Designing a nanobody against the Holliday junction resolvase RusA

The target is RusA, a prophage-encoded endonuclease from Clostridiaceae.

Target sequence: MGPEGHIQTILTPNGKIEDELRITIPDIPPSNNKYMGRGSTYTQAFQYQAEKKKWQSVIGWLVREQKWAQNPLKKAVVEITYFFKDKRRRDPDNYSGKFILDSLVRAGVLQDDSFGNIELILKGNYDKKNPRTEVRVRKNE

Starting nanobody, numbered sequentially along the chain: EVQLVESGGGLVQAGGSLRLSCVASGITVSNRFMAWYRQPPGNERDWVATIFDEYTWYADSVKGRFTVSRDNAKNTLYLQMNSLEPEDTATYYCWDNRNDIWGQGTLVTVSS

Predicted starting complex, target first:
């Protein structure tokens, strides 16, 4: 159990709990609304691509540290839990996990992120001192 | 064997600055998730800052005052702490994500 709840370095690194991937990121993707509002689309496009690159880099590295040795999962359950730093209202459809799911596909954890491939579970919690995103991926039968 | 050794703690007046160092051996500090935590007296260990590649993250309580950085040539992680407040008094720990390894800690005391 790491100090941030990041990576499980304990008894079951990656493959011990039957192909469950667990990663923790000390960040939360911005609301989907951030890139869909009116205003400068040029600035929003650069910000969108920078955020995308960050999540790809972070998730790619964390997957590699887990030594994920399996073929990309054809059927998976993906659970994303956000720990927000405050209790402001957030709607789950604004935190759909697009950057996370795309990054999991790019990193070779998922074959694709369509309804035919995944069941997606989104959860919202509160942790003022340690805001973060926890992602769990397991094979679905 | 992976080791992390923190240093640079001490007594400082409020408003002052300190720079903490975490020297690593057995791993390189480059391109890896590393973090600073702190444990105030009688309290649990709190997250302070994380660094990975070009990206940094900070707890709200330290944002704008603290800066995490690294020097790959010296294999050292730094925490520059500015505008220190009495609430920053704690033992500060360096943490390596991959090996789940902690340093021994370095005490920072901020007097008013």
């Amino acid at each position: 159990m790491g100090p941030e709840g990041h990576i499980q370095t304990i008894l079951t690194p990656n493959g011990k709990i039957e192909d469950e991937l667990r990663i923790t990121i000390p960040d939360i993707p911005p609301s989907n609304n951030k890139y869909m509002g009116r205003g400068s689309t040029y600035t929003q496009a650069f910000q969108y691509q920078a955020e995308k690159k960050k999540w790809q880099s972070v998730i790619g590295w964390l997957v590699r540290e887990q030594k994920w040795a399996q073929n990309p999962l054809k059927k998976a359950v993906v659970e994303i839990t956000y720990f927000f730093k405050d209790k402001r209202r957030r709607d789950p459809d604004n935190y759909s996990g697009k950057f996370i799911l795309d990054s999991l596909v790019r990193a070779g954890v998922l074959q694709d992120d369509s309804f035919g491939n995944i069941e997606l579970i989104l959860k919202g919690n509160y942790d003022k001192k340690n805001p973060r995103t926890e992602v769990r991926v397991r094979k679905n039968e | 064997e992976v080791q992390l050794v923190e240093s640079g703690g001490g007594l400082v007046q409020a408003g002052g600055s300190l720079r903490l160092s975490c020297v690593a051996s057995g791993i390189t500090v480059s391109n890896r998730f590393m973090a600073w935590y702190r444990q105030p007296p009688g309290n649990e260990r709190d997250w302070v800052a994380t660094i990975f590649d070009e990206y940094t993250w900070y707890a709200d309580s330290v944002k704008g005052r603290f800066t995490v950085s690294r020097d790959n040539a010296k294999n050292t992680l730094y925490l520059q702490m500015n505008s220190l407040e009495p609430e920053d008094t704690a033992t500060y720990y360096c943490w390596d994500n991959r090996n789940d390894i902690w340093g021994q800690g370095t005490l920072v005391t901020v007097s008013s």

All structures and binding outcomes here are computed rather than measured.

What does Phe52Arg do to the starting design? The binder's Phe52, in CDR2, lies against Ser57, Val58 and Trp61 on a target helix.

Prediction: Binding weakens greatly, and the model finds no reliable pose. A flexible, charged arginine is probably a poor substitute for a flat ring on this largely nonpolar patch.

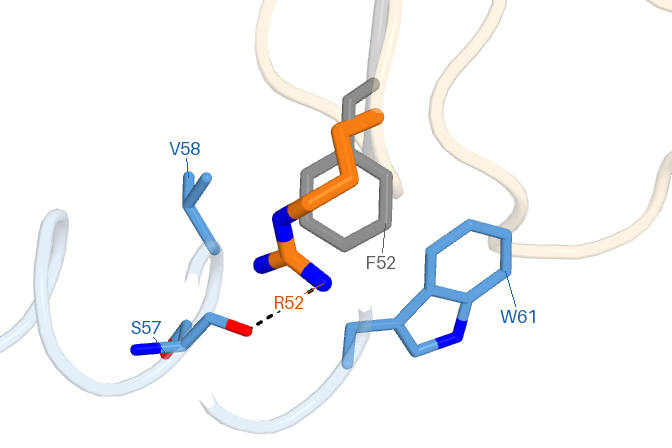
Phe52Arg beside Ser57, Val58 and Trp61, with the old side chain gray, the new one orange and target residues blue. Each close-up shows one of several predicted models, with close polar atoms joined by dashes; a bond that most other predictions lack is treated as absent in the text.

How does Ala35Ser + Tyr55His fare? The binder's Ala35, in CDR1, has no steady target contact, while Tyr55, in CDR2, rests on the target's Lys54.

Prediction: The variant scores far below the starting design, with its placement uncertain. Histidine may cover the lysine's hydrocarbon stem less well, or serine may disturb the nanobody's own packing; the pair cannot be separated.

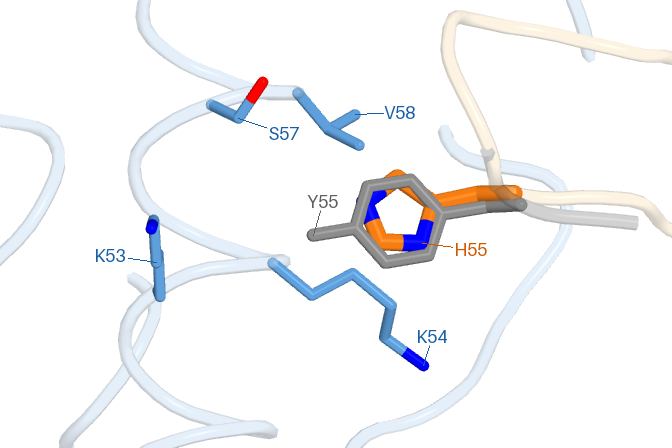
Tyr55His near the target's Lys53, Lys54, Ser57 and Val58.

What follows from Asn97Arg + Asp100Gln in CDR3? The binder's Asn97 grazes the target's His6, Trp61 and Leu62, and Asp100 brushes its Met1 and Gly2.

Prediction: The effect is negative. Arg97 meets the target's Glu4 and Leu62 and hydrogen-bonds to its Gly5 backbone, while Gln100 makes no steady contact. The binder shifts toward the target's N-terminal residues, losing contacts with Trp61, Pro26 and Asn130, apparently a poor trade.

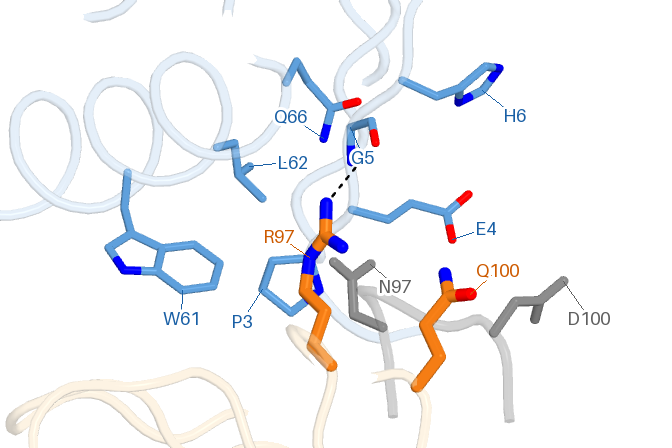
Asn97Arg + Asp100Gln with the target's Glu4, Gly5, His6 and Leu62.

What about Asn97Gly, which removes that lightly touching side chain?

Prediction: Binding is much weaker than at the start, and no dependable pose emerges. Such faint contacts do not explain the loss, though glycine might loosen CDR3.

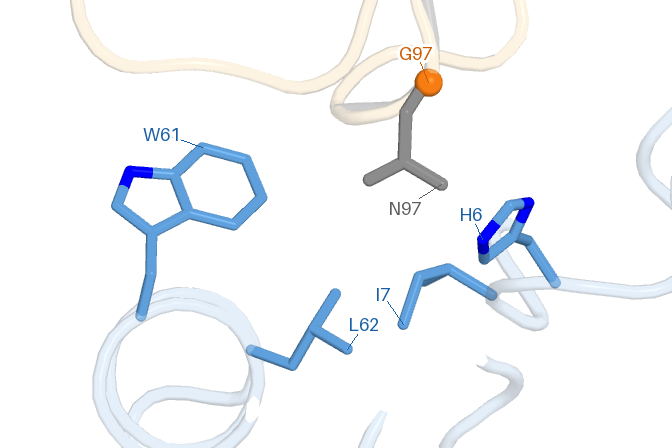
Asn97Gly laid onto the earlier pose, near the target's His6, Trp61 and Leu62.

How does Phe33Val compare? In CDR1, the binder's Phe33 sits against the target's Pro26, Val58, Trp61 and Leu62.

Prediction: It scores far below the starting design, without a trustworthy pose. Valine is also hydrophobic, but probably too short to span these residues.

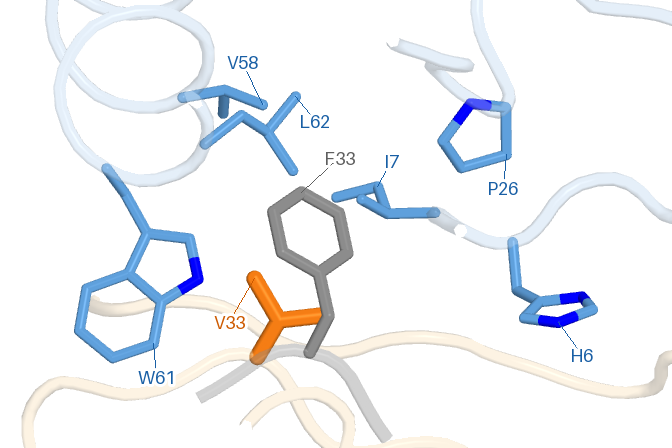
Phe33Val among the target's Pro26, Val58, Trp61 and Leu62.

What happens with Arg98Pro in CDR3? The binder's Arg98 lies against the target's Glu65 and forms a salt bridge with it, while also approaching the target's positively charged Lys67.

Prediction: The effect is positive, and this becomes the working design. Pro98 rests against both Trp61 and Glu65. Relief from the repulsion with Lys67, together with the added packing, may outweigh the lost salt bridge.

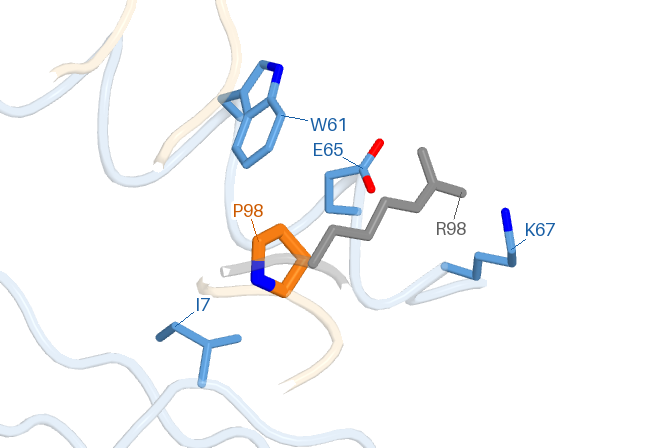
Arg98Pro beside the target's Trp61, Glu65 and Lys67.

Where does Pro98Ala + Asp100Gln lead? The binder's Pro98 touches the target's Trp61 and Glu65, and Asp100 now leans on its His6.

Prediction: The variant scores above the working design, and both mutations are carried forward. Ala98 retains only the Glu65 contact, and Gln100 skims the target's His6, Ile7 and Gln8. The binder's Asn97 gains a hydrogen bond to Glu65, perhaps because the loop settles differently. This comparison cannot credit either mutation alone.

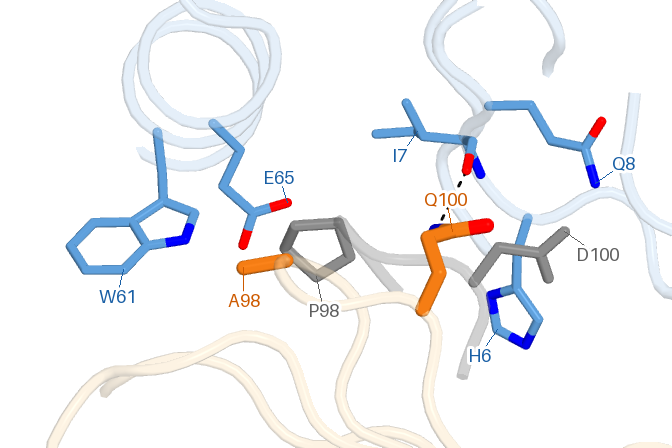
Pro98Ala + Asp100Gln near the target's His6, Ile7, Gln8, Trp61 and Glu65.

What is the effect of Phe33Leu + Thr50Ile? The binder's Phe33 currently covers the target's Val58, Trp61 and Leu62, and Thr50, in CDR2, touches its Pro26.

Prediction: Binding weakens sharply relative to the working design, and the model cannot place the binder with confidence. Leucine lacks the flat aromatic face, and isoleucine may crowd Pro26; either could be responsible.

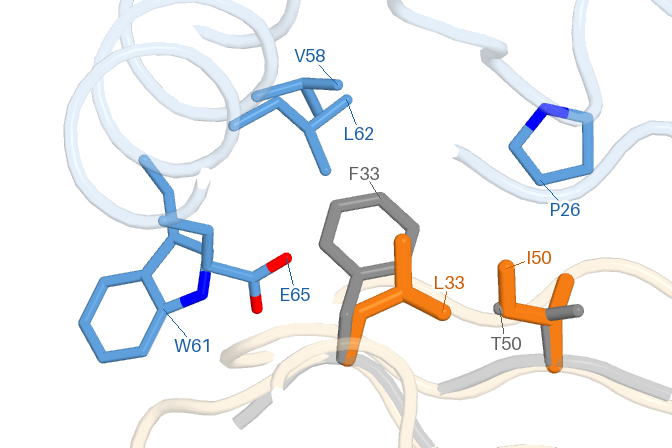
Phe33Leu + Thr50Ile laid onto the earlier pose, with the target's Pro26, Val58, Trp61 and Leu62.

How does Ala35Gly turn out, at a binder position with no steady target contact?

Prediction: The effect is about neutral, so the working design keeps alanine. Gly35 makes no steady contact either, suggesting that the methyl group contributes little to the interface.

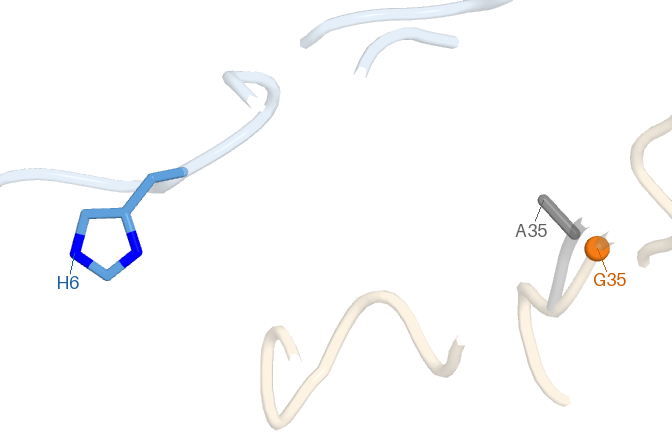
Ala35Gly with the target's His6.

What does Trp57Arg do in CDR2? The binder's Trp57 lies across the target's Pro26, Asp27 and Val58, and hydrogen-bonds to Asp27.

Prediction: The effect is strongly negative, leaving no credible pose. Arginine could in principle pair with Asp27, but probably cannot replace the broad ring against Pro26 and Val58.

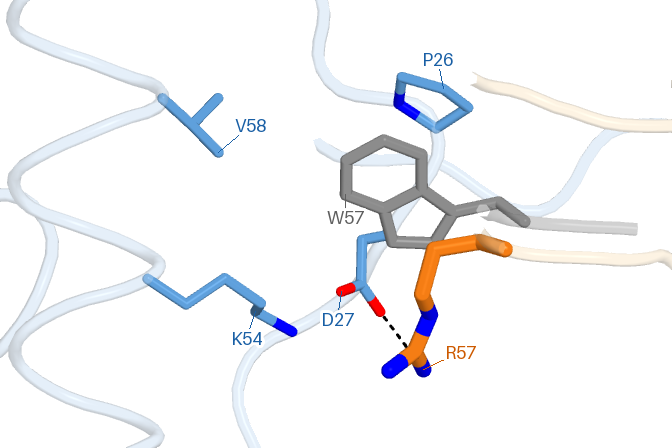
Trp57Arg near the target's Pro26, Asp27, Lys54 and Val58.

And Trp57Phe, which puts a different aromatic ring against those same target residues?

Prediction: This scores far below the working design, and its pose is unresolved. Phenylalanine is smaller and has no ring NH to offer Asp27, so aromatic character alone seems insufficient.

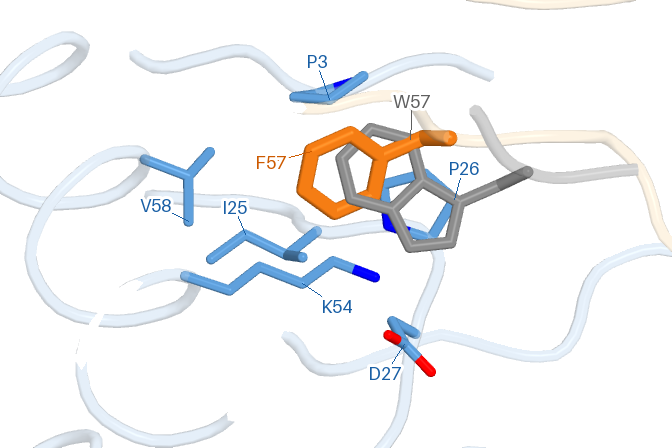
Trp57Phe near the target's Pro26, Asp27 and Val58.

What comes of Asn31Ile in CDR1? The binder's Asn31, which began with a backbone hydrogen bond to the target's Trp61, only grazes it in the working design.

Prediction: The mutation strengthens binding and joins the working design. Ile31 packs against Trp61, whose large ring probably suits a hydrocarbon neighbor better than a polar amide.

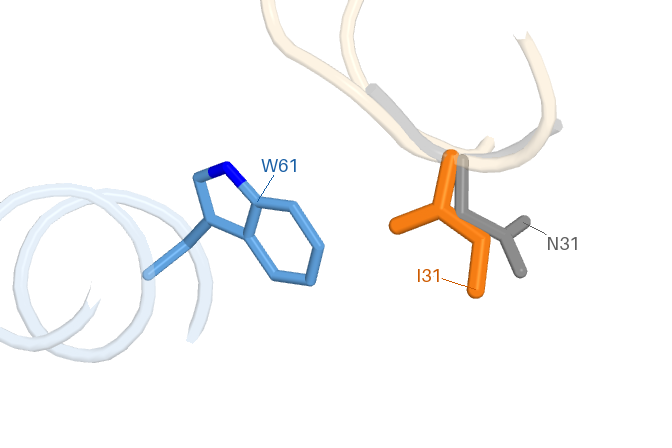
Asn31Ile beside the target's Trp61.

How does Phe33Pro fare, replacing the binder's ring on the target's Val58, Trp61 and Leu62?

Prediction: It scores far below the working design. Pro33 reaches only Trp61, and the pose shifts. The binder's Asp46 gains packing on the target's Lys129, but Ile31 leaves Trp61 and Asn97 loses its hydrogen bond to Glu65. Phe33 thus seems to help seat the other contacts.

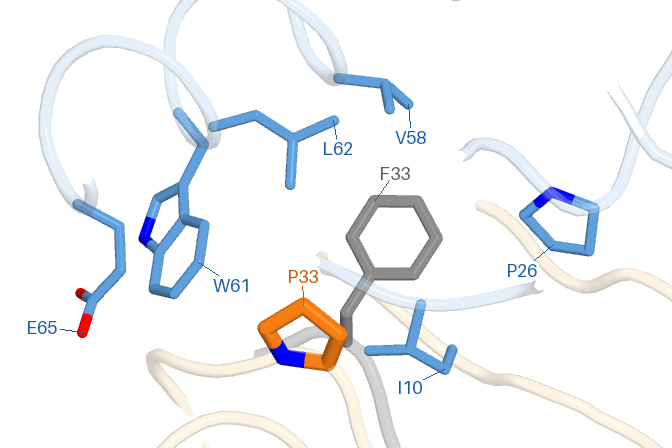
Phe33Pro with the target's Val58, Trp61 and Leu62.

What about Phe33Glu, facing the same three target residues?

Prediction: Binding is greatly weakened, with no settled pose. Glutamate removes the ring and brings a charge to a hydrophobic surface, where shedding its water is likely to be costly.

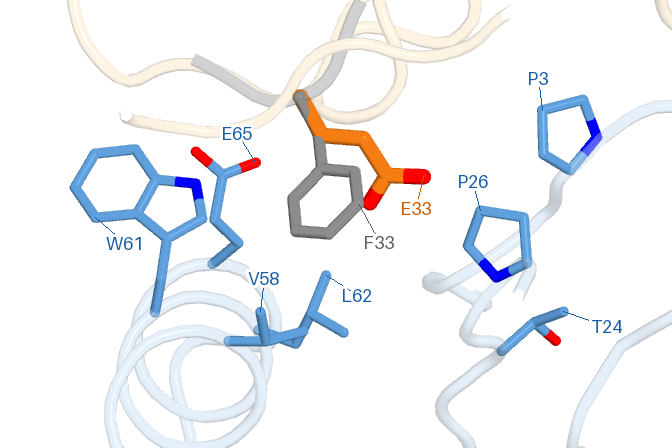
Phe33Glu near the target's Pro26, Val58, Trp61 and Leu62.

Where does Trp57Tyr lead? The binder's tryptophan supplies packing on the target's Pro26, Asp27 and Val58, plus the hydrogen bond to Asp27.

Prediction: The effect is strongly negative, and the binder's position is uncertain. Tyrosine has both a ring and a hydrogen-bond donor, so the failure of all three replacements points to tryptophan's particular size and geometry.

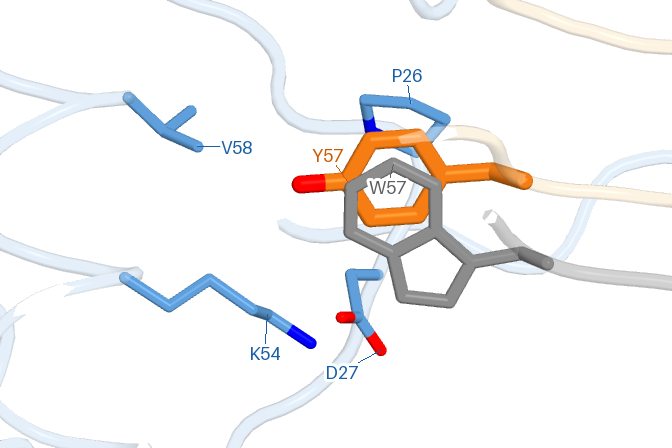
Trp57Tyr near the target's Pro26, Asp27 and Val58.

What happens with Ala98Pro? The binder's Ala98 touches the target's Glu65.

Prediction: The variant scores below the working design, so alanine stays. Pro98 adds contact with Trp61, but the pose shifts: the binder's Ile31 loses Trp61 and Asn97 loses its hydrogen bond to Glu65. Its framework residues Asp46 and Trp47 also rearrange along the target's Lys129 to Pro131. Proline scored above arginine earlier, but its rigid ring may hinder the arrangement that alanine allows.

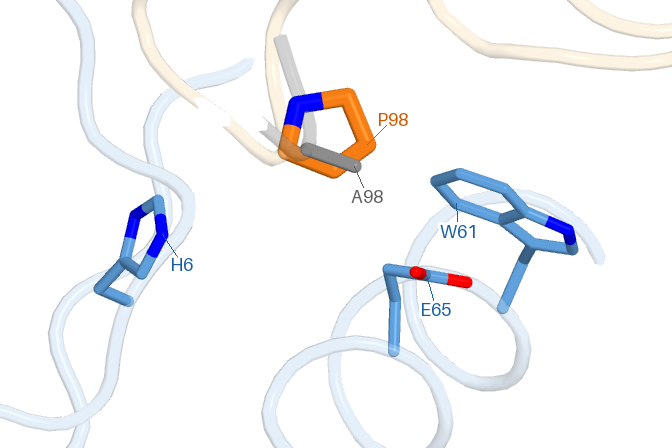
Ala98Pro beside the target's Trp61 and Glu65.

How does Phe52His + Tyr55Phe compare? The binder's Phe52 rests on the target's Ser57, Val58 and Trp61, and Tyr55 on its Lys54.

Prediction: Binding weakens greatly. His52 keeps those neighbors and hydrogen-bonds to the side chain and backbone of the target's Ser57, while Phe55 touches Lys54 and Ser57. The binder's Trp57 gains contact with Lys54, but its Phe33 loses Trp61. The new hydrogen bonds may not repay the lost nonpolar packing, though neither mutation is tested alone.

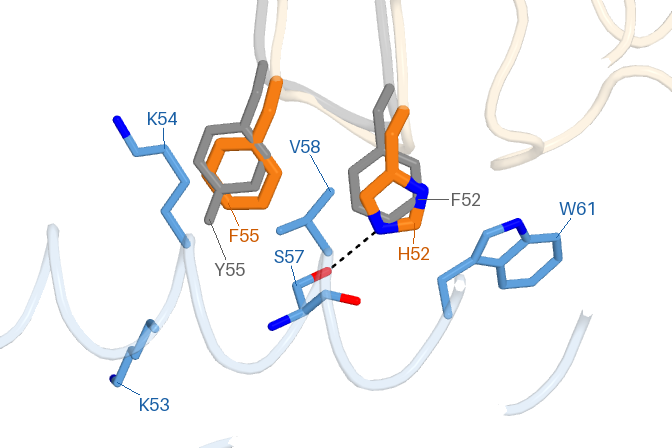
Phe52His + Tyr55Phe with the target's Lys54, Ser57, Val58 and Trp61.

The best design overall carries Asn31Ile + Arg98Ala + Asp100Gln. It is predicted to bind far more strongly than the starting design, and its interface is modelled with confidence.

Final sequence: EVQLVESGGGLVQAGGSLRLSCVASGITVSIRFMAWYRQPPGNERDWVATIFDEYTWYADSVKGRFTVSRDNAKNTLYLQMNSLEPEDTATYYCWDNANQIWGQGTLVTVSS

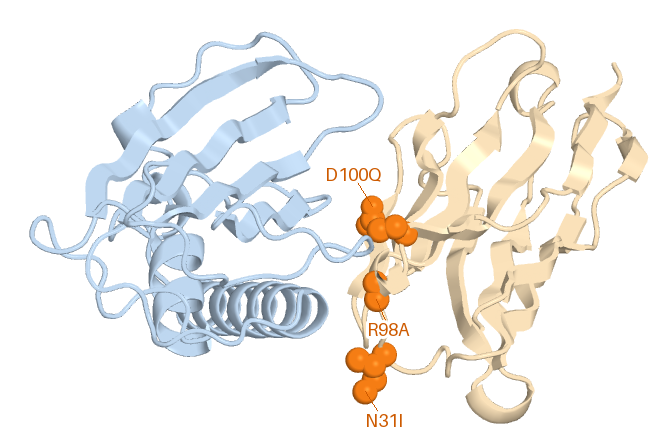
The final complex, with the target pale blue, the binder pale orange and side chains that differ from the start as orange spheres.

Against this target, the predictions favor hydrophobic cover for the helix bearing Val58, Trp61 and Leu62, supplied by phenylalanine at binder positions 33 and 52 and isoleucine at 31. They favor tryptophan at binder position 57, packing on the target's Pro26 and Val58 while hydrogen-bonding to Asp27. Beside the target's Glu65, they favor asparagine at 97 as a hydrogen-bond partner and a small, uncharged alanine at 98. The binder's Thr50 and Tyr55 are reasonable to keep, although they were changed only in pairs, and Gln100 has no separately shown benefit.

The framework also contributes in the model, though these positions went untested: the binder's Trp47 packs on the target's Pro26 and Asn130, and its Asp46 and Asp60 form salt bridges with the target's Lys129 and Lys85, respectively.

The predictions argue against smaller or charged replacements for the binder's Phe33, Phe52 and Trp57, against glycine at 97, and against gaining a local contact at the price of shifting the binder's hold on the target's Trp61.